Side-chain swaps in a nanobody against a carrier domain

The target was a carrier domain-containing protein from Nocardioidaceae.

Target sequence: MDPRRVRQVAELVELVTGTPAGDVRPEHRFVDDLRVDSLSMIEVLEGFERRLGVRVPDAVTRELVHVGDLVDFLAHQERRTPGA

Starting nanobody, numbered sequentially rather than by an antibody scheme: QVQLVETGGGLVQAGGSLRLSCAASGSTYSDDTQGWFRQAPGKEREFVATINWNPGSTYYADSVKGRFTISRDNGKNMVYLQMHSLKPEDTAIYYCAAFIITDGDPGTFLFYWGQGTQVTVSS

Co-folded model of the target and the binder:
Amino acid sequence: MDPRRVRQVAELVELVTGTPAGDVRPEHRFVDDLRVDSLSMIEVLEGFERRLGVRVPDAVTRELVHVGDLVDFLAHQERRTPGA
Amino acid sequence: QVQLVETGGGLVQAGGSLRLSCAASGSTYSDDTQGWFRQAPGKEREFVATINWNPGSTYYADSVKGRFTISRDNGKNMVYLQMHSLKPEDTAIYYCAAFIITDGDPGTFLFYWGQGTQVTVSS
């Protein structure tokens, strides 16, 4: 897992939740470990789009359990099929 | 599970007002977060407003603050978006959404979306 992408996501989590980015791990769960509520998660995803220029589809949002899941989504955007 | 149906869209002149309604059915819960998103032609879907059930806190996109008001009637399973001072740039399909955090398997976000209602603001 690319540490750069982990840091990018962790910084977004810090902006929304106040949890220091250095304490945010890929294995942390948004709900159960970081206590992110739905509105905070929307704020994370809006920040993700603004900073990285990549929208997270609602179908993908339903499968985001861990910080690492969002990091993995970012990685897959580099391989995204155009026009899909 | 949750089904959402928007009503109240239409054609309105700039400066006008509309009220959108969202009826929820199915397995809705009183502690859900509900909201409105919109998608203009050729643009990505964007956040407009949300309302938490408890304590009823509301949040708005900067572009609509002071012009739009979200409210909730839990007795009727209804969420409303009151829109004032409408601008041509508010033209979009408006989607009602419900956001549920699941327990015990593991905690995830379930986002439910309505079919959308068209709002067209003419200059």
């Amino acid at each position: 897992m690319d540490p750069r992408r982990v840091r990018q996501v962790a910084e977004l989590v810090e902006l929304v939740t106040g949890t220091p980015a250095g304490d945010v791990r890929p294995e942390h769960r948004f709900v159960d470990d970081l206590r992110v509520d739905s509105l905070s998660m929307i704020e994370v995803l809006e920040g993700f789009e603004r900073r990285l220029g990549v929208r997270v589809p609602d179908a993908v949002t339903r499968e985001l359990v861990h910080v690492g899941d969002l990091v993995d989504f970012l990685a897959h955007q580099e391989r995204r099929t155009p026009g899909a | 599970q949750v089904q959402l149906v928007e009503t109240g869209g239409g054609l309105v002149q700039a400066g006008g007002s509309l009220r959108l309604s969202c009826a929820a059915s199915g397995s809705t819960y009183s502690d859900d977060t509900q909201g409105w998103f919109r998608q203009a032609p050729g643009k990505e879907r964007e956040f407009v407003a949300t309302i938490n059930w408890n304590p009823g806190s509301t949040y708005y996109a900067d572009s609509v603050k002071g012009r739009f008001t979200i409210s909730r009637d839990n007795g009727k399973n209804m969420v409303y978006l009151q829109m004032h001072s409408l601008k041509p740039e508010d033209t979009a399909i408006y989607y009602c959404a419900a956001f549920i955090i699941t327990d015990g398997d593991p905690g995830t976000f379930l986002f439910y979306w309505g079919q959308g209602t068209q709002v067209t603001v003419s200059s």

All structures and effects on binding described here were computed, not measured.

The first variant paired p.Pro106Lys with p.Phe111Val in the nanobody's CDR3 and was predicted to bind worse than the starting sequence. Pro106 had rested on target Val65 and Phe111 on target Thr61. The variant could not be placed reliably on the target, and neither swap could be blamed individually.

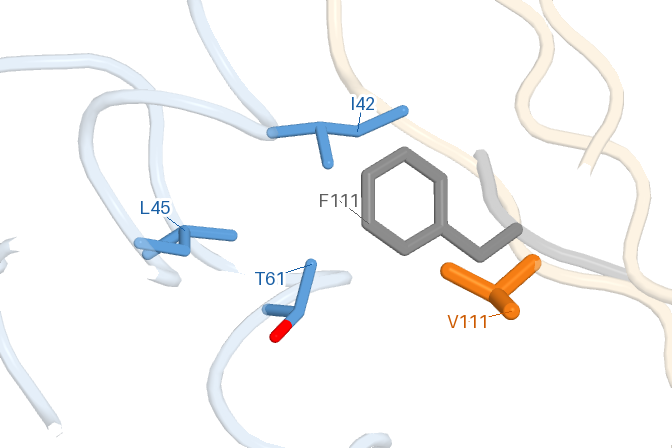
The p.Phe111Val swap near target Ile42, Leu45 and Thr61, with the old side chain gray, the new one orange and target residues blue. These views use one predicted model apiece and draw its polar contacts as dashes; the discussion ignores those that don't recur across predictions.

With p.Phe111Arg alone, predicted binding was about the same, and the parent sequence stayed. Arginine traded the ring's packing on target Thr61 for a salt bridge to Asp58 and a hydrogen bond to the Val56 backbone. These gains may have been offset by its closeness to the target's positive Arg55 and the loss of binder Gly107's backbone hydrogen bond to target Asp32.

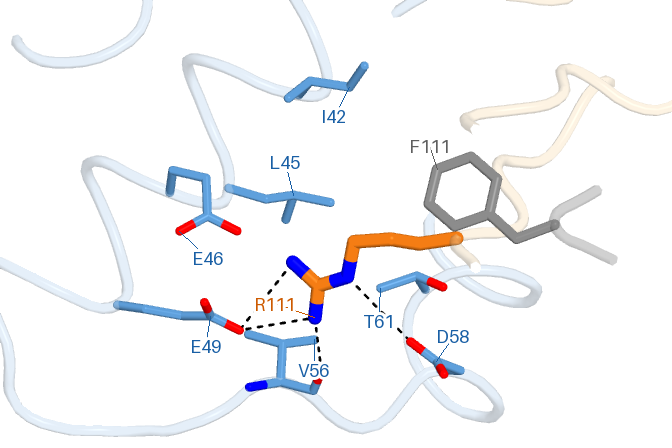
The p.Phe111Arg swap with target Val56, Asp58 and Thr61.

Combining p.Pro106Trp and p.Thr108Phe in CDR3 gave a variant that ranked far lower. Pro106 had lain against target Val65, while Thr108 only grazed Val31, Arg62, Leu64 and Val65. Two large rings may have crowded this patch, though no dependable binding arrangement emerged to confirm it.

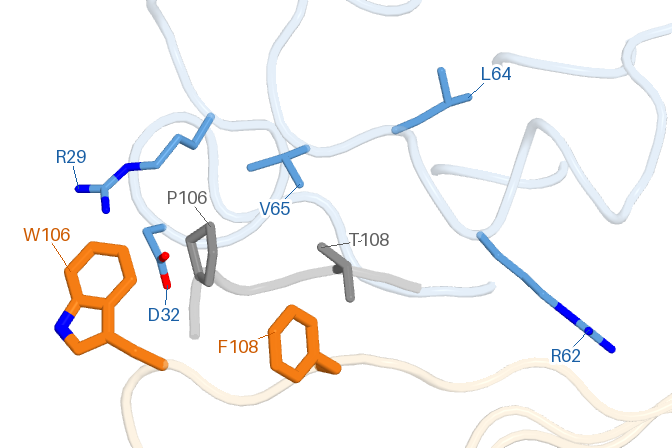
The p.Pro106Trp and p.Thr108Phe swaps, overlaid on the parent's pose, near target Arg62, Leu64 and Val65.

The single CDR3 swap p.Phe109Leu made predicted binding much weaker. Phe109 had nestled among target Phe30, Val31, Ser38 and Met41, and with leucine the model found no convincing complex. Leucine is also hydrophobic, so this site probably needed the size or flat shape of the ring.

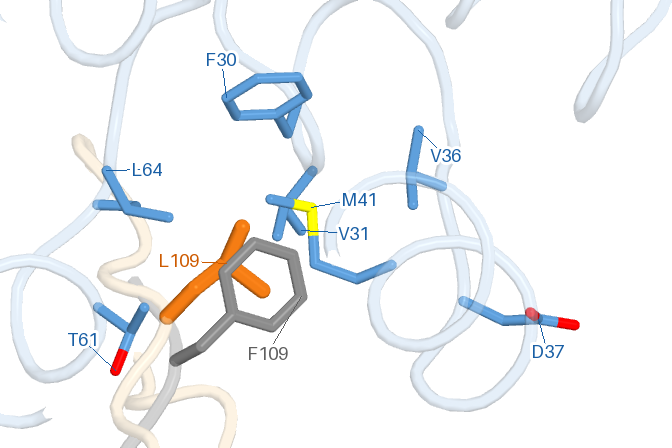
The p.Phe109Leu swap among target Phe30, Val31 and Met41.

Next came p.Ile101Thr with p.Tyr112Ala, both in CDR3, and the variant was predicted to bind far worse. Ile101 had leaned on target Val31 and Asp37, whereas Tyr112 had no consistent contact. The resulting complex was uncertain. Smaller, more polar threonine may have weakened the packing, or the tyrosine may have supported the loop.

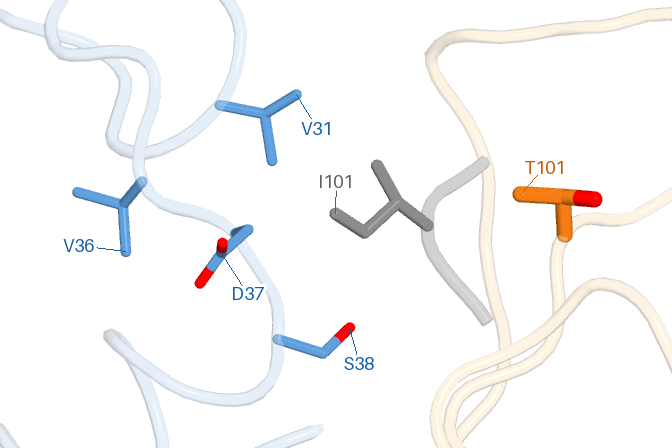
The p.Ile101Thr swap, overlaid on the parent's pose, beside target Val31 and Asp37.

A variant carrying p.Thr33Asn in CDR1 plus p.Gly107Leu and p.Phe111Tyr in CDR3 ranked much lower, with no trustworthy placement. In the parent sequence, Thr33 had brushed target Ser38, Gly107's backbone had hydrogen-bonded to target Asp32, and Phe111 had contacted target Thr61. Replacing glycine can restrict a loop's shape, but any of the swaps could have been responsible.

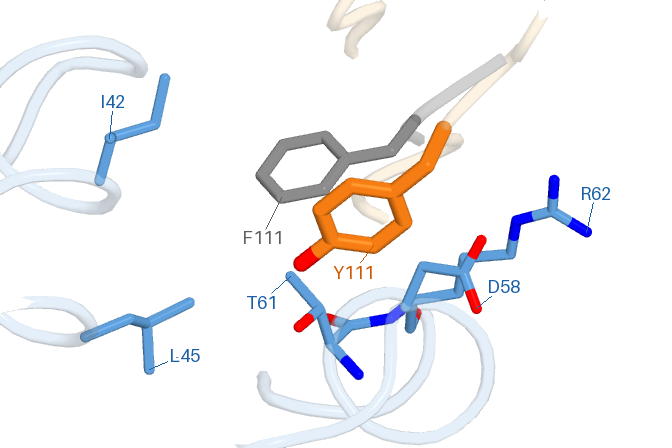
The p.Phe111Tyr swap, overlaid on the parent's pose, near target Leu45, Asp58 and Thr61.

Predicted binding was far weaker with p.Phe109Pro in CDR3, which left the complex poorly defined. Proline constrains the backbone and offers little to fill the space among target Phe30, Val31, Ser38 and Met41. Together with the leucine result, this suggested that the aromatic ring was an anchor.

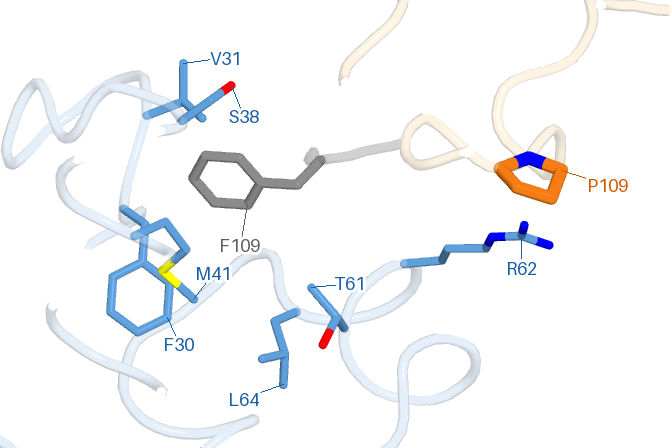
The p.Phe109Pro swap, overlaid on the parent's pose, among target Phe30, Val31, Ser38 and Met41.

The p.Phe99Leu variant, altered at the base of CDR3, was predicted to bind far better and became the parent sequence. Phenylalanine had touched target Ser38 and Ile42. Leucine kept both, added packing against Met41 and made a hydrogen bond to Ser38 through its backbone. The smaller, branched side chain probably let the loop settle closer to this target helix.

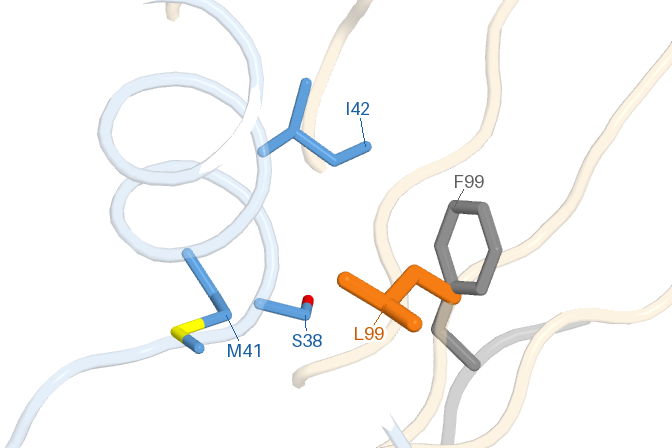
The p.Phe99Leu swap against target Ser38, Met41 and Ile42.

Adding p.Ser57Arg in CDR2 and p.Asp105Arg in CDR3 gave stronger predicted binding, and both were carried forward. Ser57 had hardly reached target Leu39. Arg57 lay against it, formed salt bridges with Asp37 and Glu43, and hydrogen-bonded to Ser40, a good match of a long, positive side chain to an acidic patch. Arg105 found no steady partner but removed a negative charge near target Asp32. Either swap could have helped, despite the loss of binder Thr108's packing on target Val65.

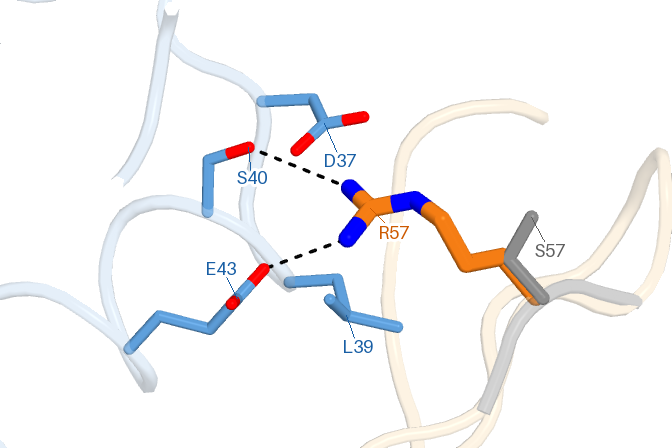
The p.Ser57Arg swap with target Asp37, Leu39, Ser40 and Glu43.

The CDR3 swap p.Thr102Leu ranked about level with the parent sequence and was not kept. Leucine packed against target Arg62, which threonine had only skimmed, but binder Ile101 lost its contact with target Asp37. The gain and loss may have cancelled.

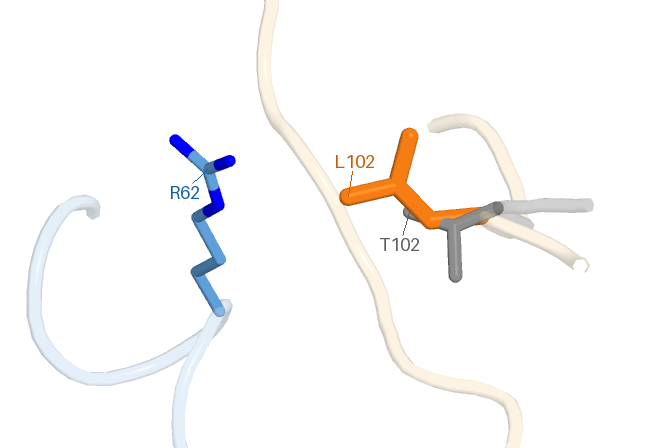
The p.Thr102Leu swap beside target Arg62.

Together, p.Ile100Pro, p.Thr102Leu and p.Thr108Gly in CDR3 were predicted to bind much worse. Pro100 made a backbone hydrogen bond to target Ser38, which isoleucine had merely grazed, and Leu102 took over the packing on target Val31 and Asp37 from Ile101. Glycine gave up Thr108's packing on target Arg62 and its hydrogen bonds to the Arg62 and Leu64 backbones, while binder Thr50 left target Leu39. New contacts from binder Thr33, Gly107 and Phe109 apparently did not compensate. Since p.Thr102Leu alone had been neutral, suspicion fell on the other swaps or the combination.

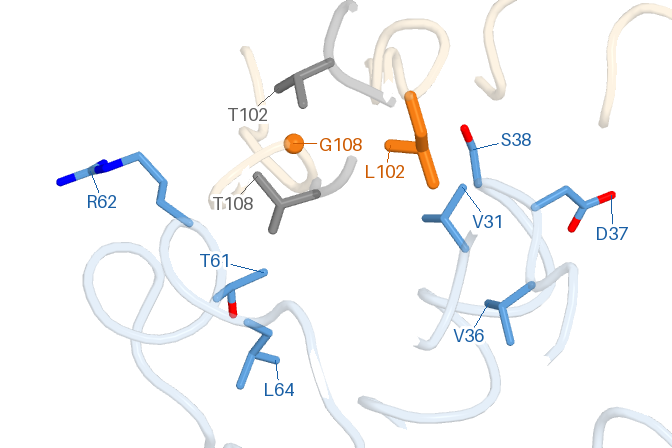
The p.Thr108Gly and p.Thr102Leu swaps near target Val31, Asp37, Arg62 and Leu64.

A variant with p.Gln34Val in CDR1 and p.Pro106Ser and p.Leu110Gln in CDR3 ranked higher and became the parent sequence. Position 34 had no regular target contact before or after, and Ser106 loosened proline's contact with target Val65. Gln110 settled against target Arg62, which leucine had scarcely met. A polar side chain plausibly suited that charged neighbor, but the swaps' contributions could not be separated.

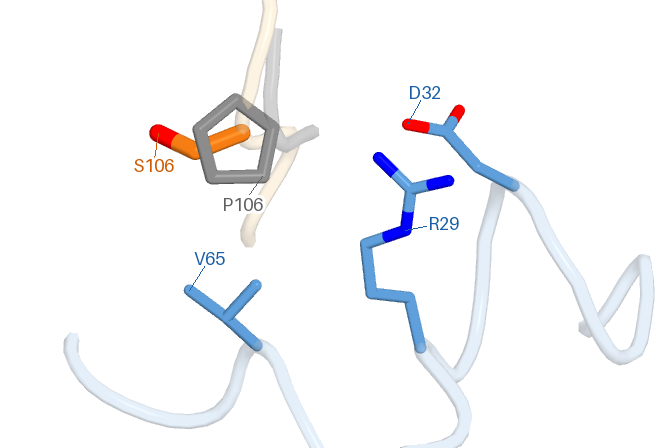
The p.Pro106Ser swap near target Arg29, Asp32 and Val65.

Predicted binding hardly changed with p.Asp32Ala and p.Thr33Ala in CDR1 plus p.Ser106Gly in CDR3, so the parent sequence stood. Binder positions 32 and 106 stayed at the fringe of the interface. Ala33 kept threonine's packing on target Ser38 and Leu39 but no longer reached Ile42, and binder Asp31 lost a backbone-to-backbone hydrogen bond with Ser38. Those contacts seemed dispensable in this combination.

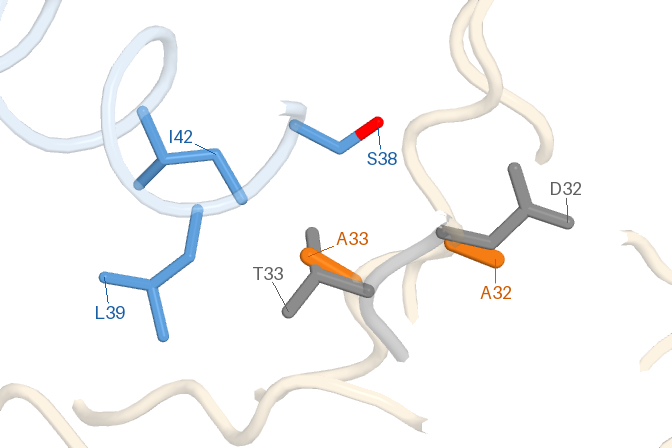
The p.Thr33Ala and p.Asp32Ala swaps near target Ser38, Leu39 and Ile42.

The set of p.Thr33Val in CDR1, p.Thr50Ser in CDR2 and p.Thr108Ser in CDR3 ranked far lower. Val33 lost target Ile42, though binder Phe111 picked it up. Ser50 retained only a faint touch on target Leu39 and Ile42, and Ser108 kept the hydrogen bond to target Arg62's backbone but lost the packing. Because alanine at 33 had also lost Ile42 without evident cost, the missing threonine methyl groups at 50 and 108 were plausible causes.

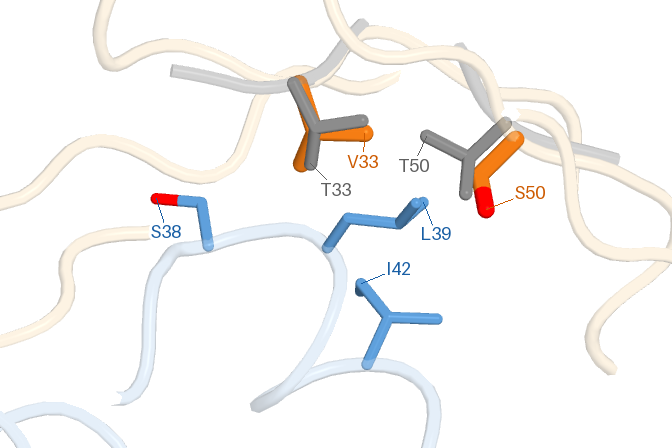
The p.Thr33Val and p.Thr50Ser swaps facing target Ser38, Leu39 and Ile42.

Predicted binding became much weaker when p.Asp31Gln in CDR1 joined p.Thr50Glu and p.Arg57Pro in CDR2, and no credible complex was found. Asp31 had hydrogen-bonded through its backbone to target Ser38. Glutamate introduced a charge where Thr50 had met hydrophobic target Leu39 and Ile42, and proline could not reproduce Arg57's salt bridges to Asp37 and Glu43. Either CDR2 swap might have been costly.

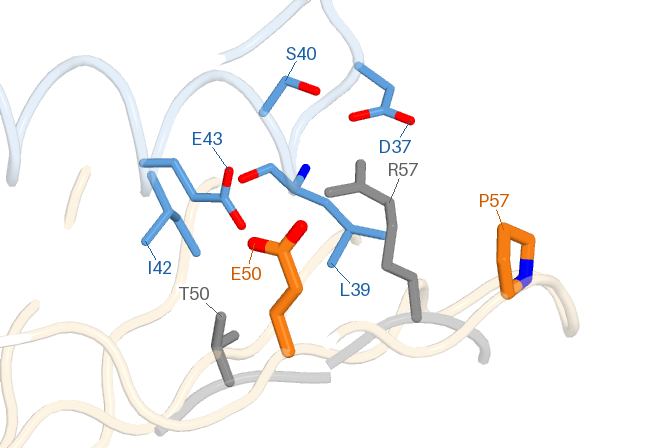
The p.Thr50Glu and p.Arg57Pro swaps near target Asp37, Leu39, Ile42 and Glu43.

With p.Asp32Glu in CDR1 and p.Ile101Thr and p.Phe109Pro in CDR3, the nanobody was predicted to bind far worse, and its position was again unresolved. Binder Asp32 had only brushed target Ser38, but Ile101 had packed against Val31 and Asp37. Phe109 had filled its hydrophobic site and shared a backbone hydrogen bond with target Arg62. Proline there had already been very costly alone and may have been enough to explain the result.

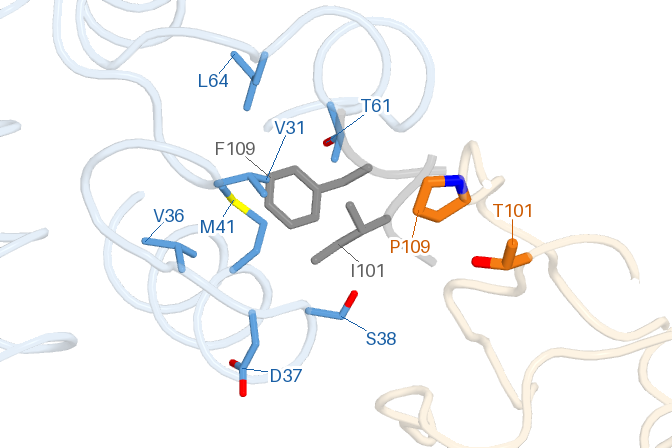
The p.Phe109Pro and p.Ile101Thr swaps, overlaid on the parent's pose, near target Val31, Asp37 and Met41.

Tried alone on the updated parent sequence, p.Thr102Leu ranked about the same and was left out. Threonine now had no lasting contact and leucine just reached target Arg62, suggesting that this CDR3 position contributed little.

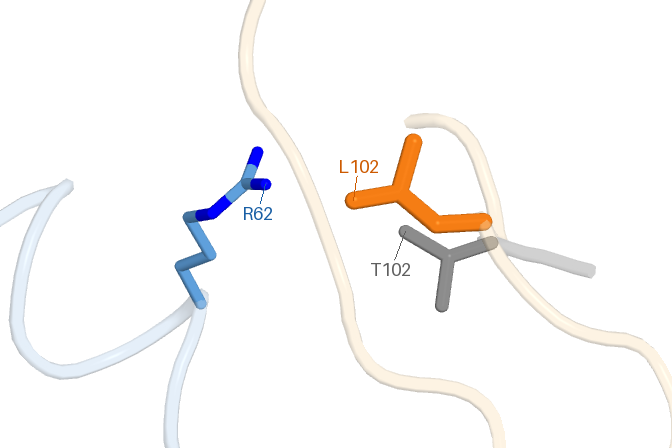
The p.Thr102Leu swap near target Arg62.

The CDR3 swap p.Arg105Tyr left predicted binding essentially unchanged and was not adopted. Arginine had no stable partner, and tyrosine only grazed target Asp32. A positive charge therefore seemed unnecessary here, so the earlier gain more likely came from Arg57 or from removing Asp105.

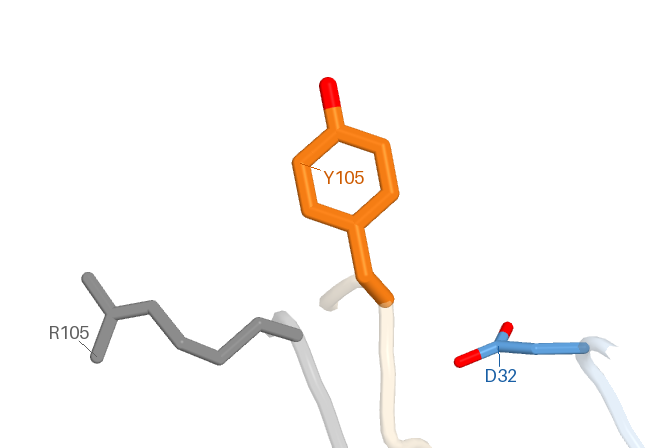
The p.Arg105Tyr swap near target Asp32.

The best design carried p.Gln34Val, p.Ser57Arg, p.Phe99Leu, p.Asp105Arg, p.Pro106Ser and p.Leu110Gln. It was predicted to bind far better than the starting nanobody, with a confidently modelled interface.

Its sequence: QVQLVETGGGLVQAGGSLRLSCAASGSTYSDDTVGWFRQAPGKEREFVATINWNPGRTYYADSVKGRFTISRDNGKNMVYLQMHSLKPEDTAIYYCAALIITDGRSGTFQFYWGQGTQVTVSS

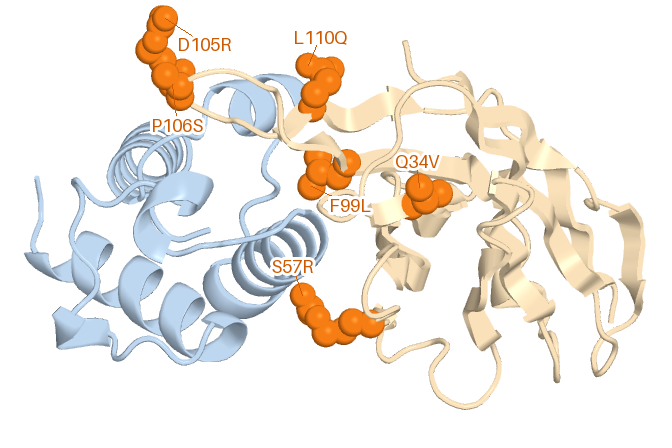
The whole final complex, with the target pale blue, the nanobody pale orange and side chains that differ from the start as orange spheres.

Overall, the predictions favored well-fitted hydrophobic side chains against the target's helices. The clearest evidence was for an aromatic ring at binder position 109, against target Phe30, Val31 and Met41, and leucine rather than phenylalanine at 99, against Ser38, Met41 and Ile42. Combined swaps gave less direct support for isoleucine at 101 beside target Val31, threonine at 50 on Leu39 and Ile42, and threonine at 108 on Arg62. Binder Thr33, Phe47 and Tyr59 also covered target Ile42, Phe111 lay on Leu45 and Asp58, and Gln110 met Arg62.

Around this core, the favored design had complementary polar groups, with binder Arg57 pairing with target Asp37 and Glu43, framework Glu44 with Arg55, and framework Trp113 hydrogen-bonding to Asp58. Binder positions 102 and 105 looked tolerant. The predictions argued most firmly against replacing Phe109 and, more tentatively, against bulky rings at 106 and 108, shrinking Thr50 or Thr108, putting a charge at 50, and placing an acidic side chain near target Asp32.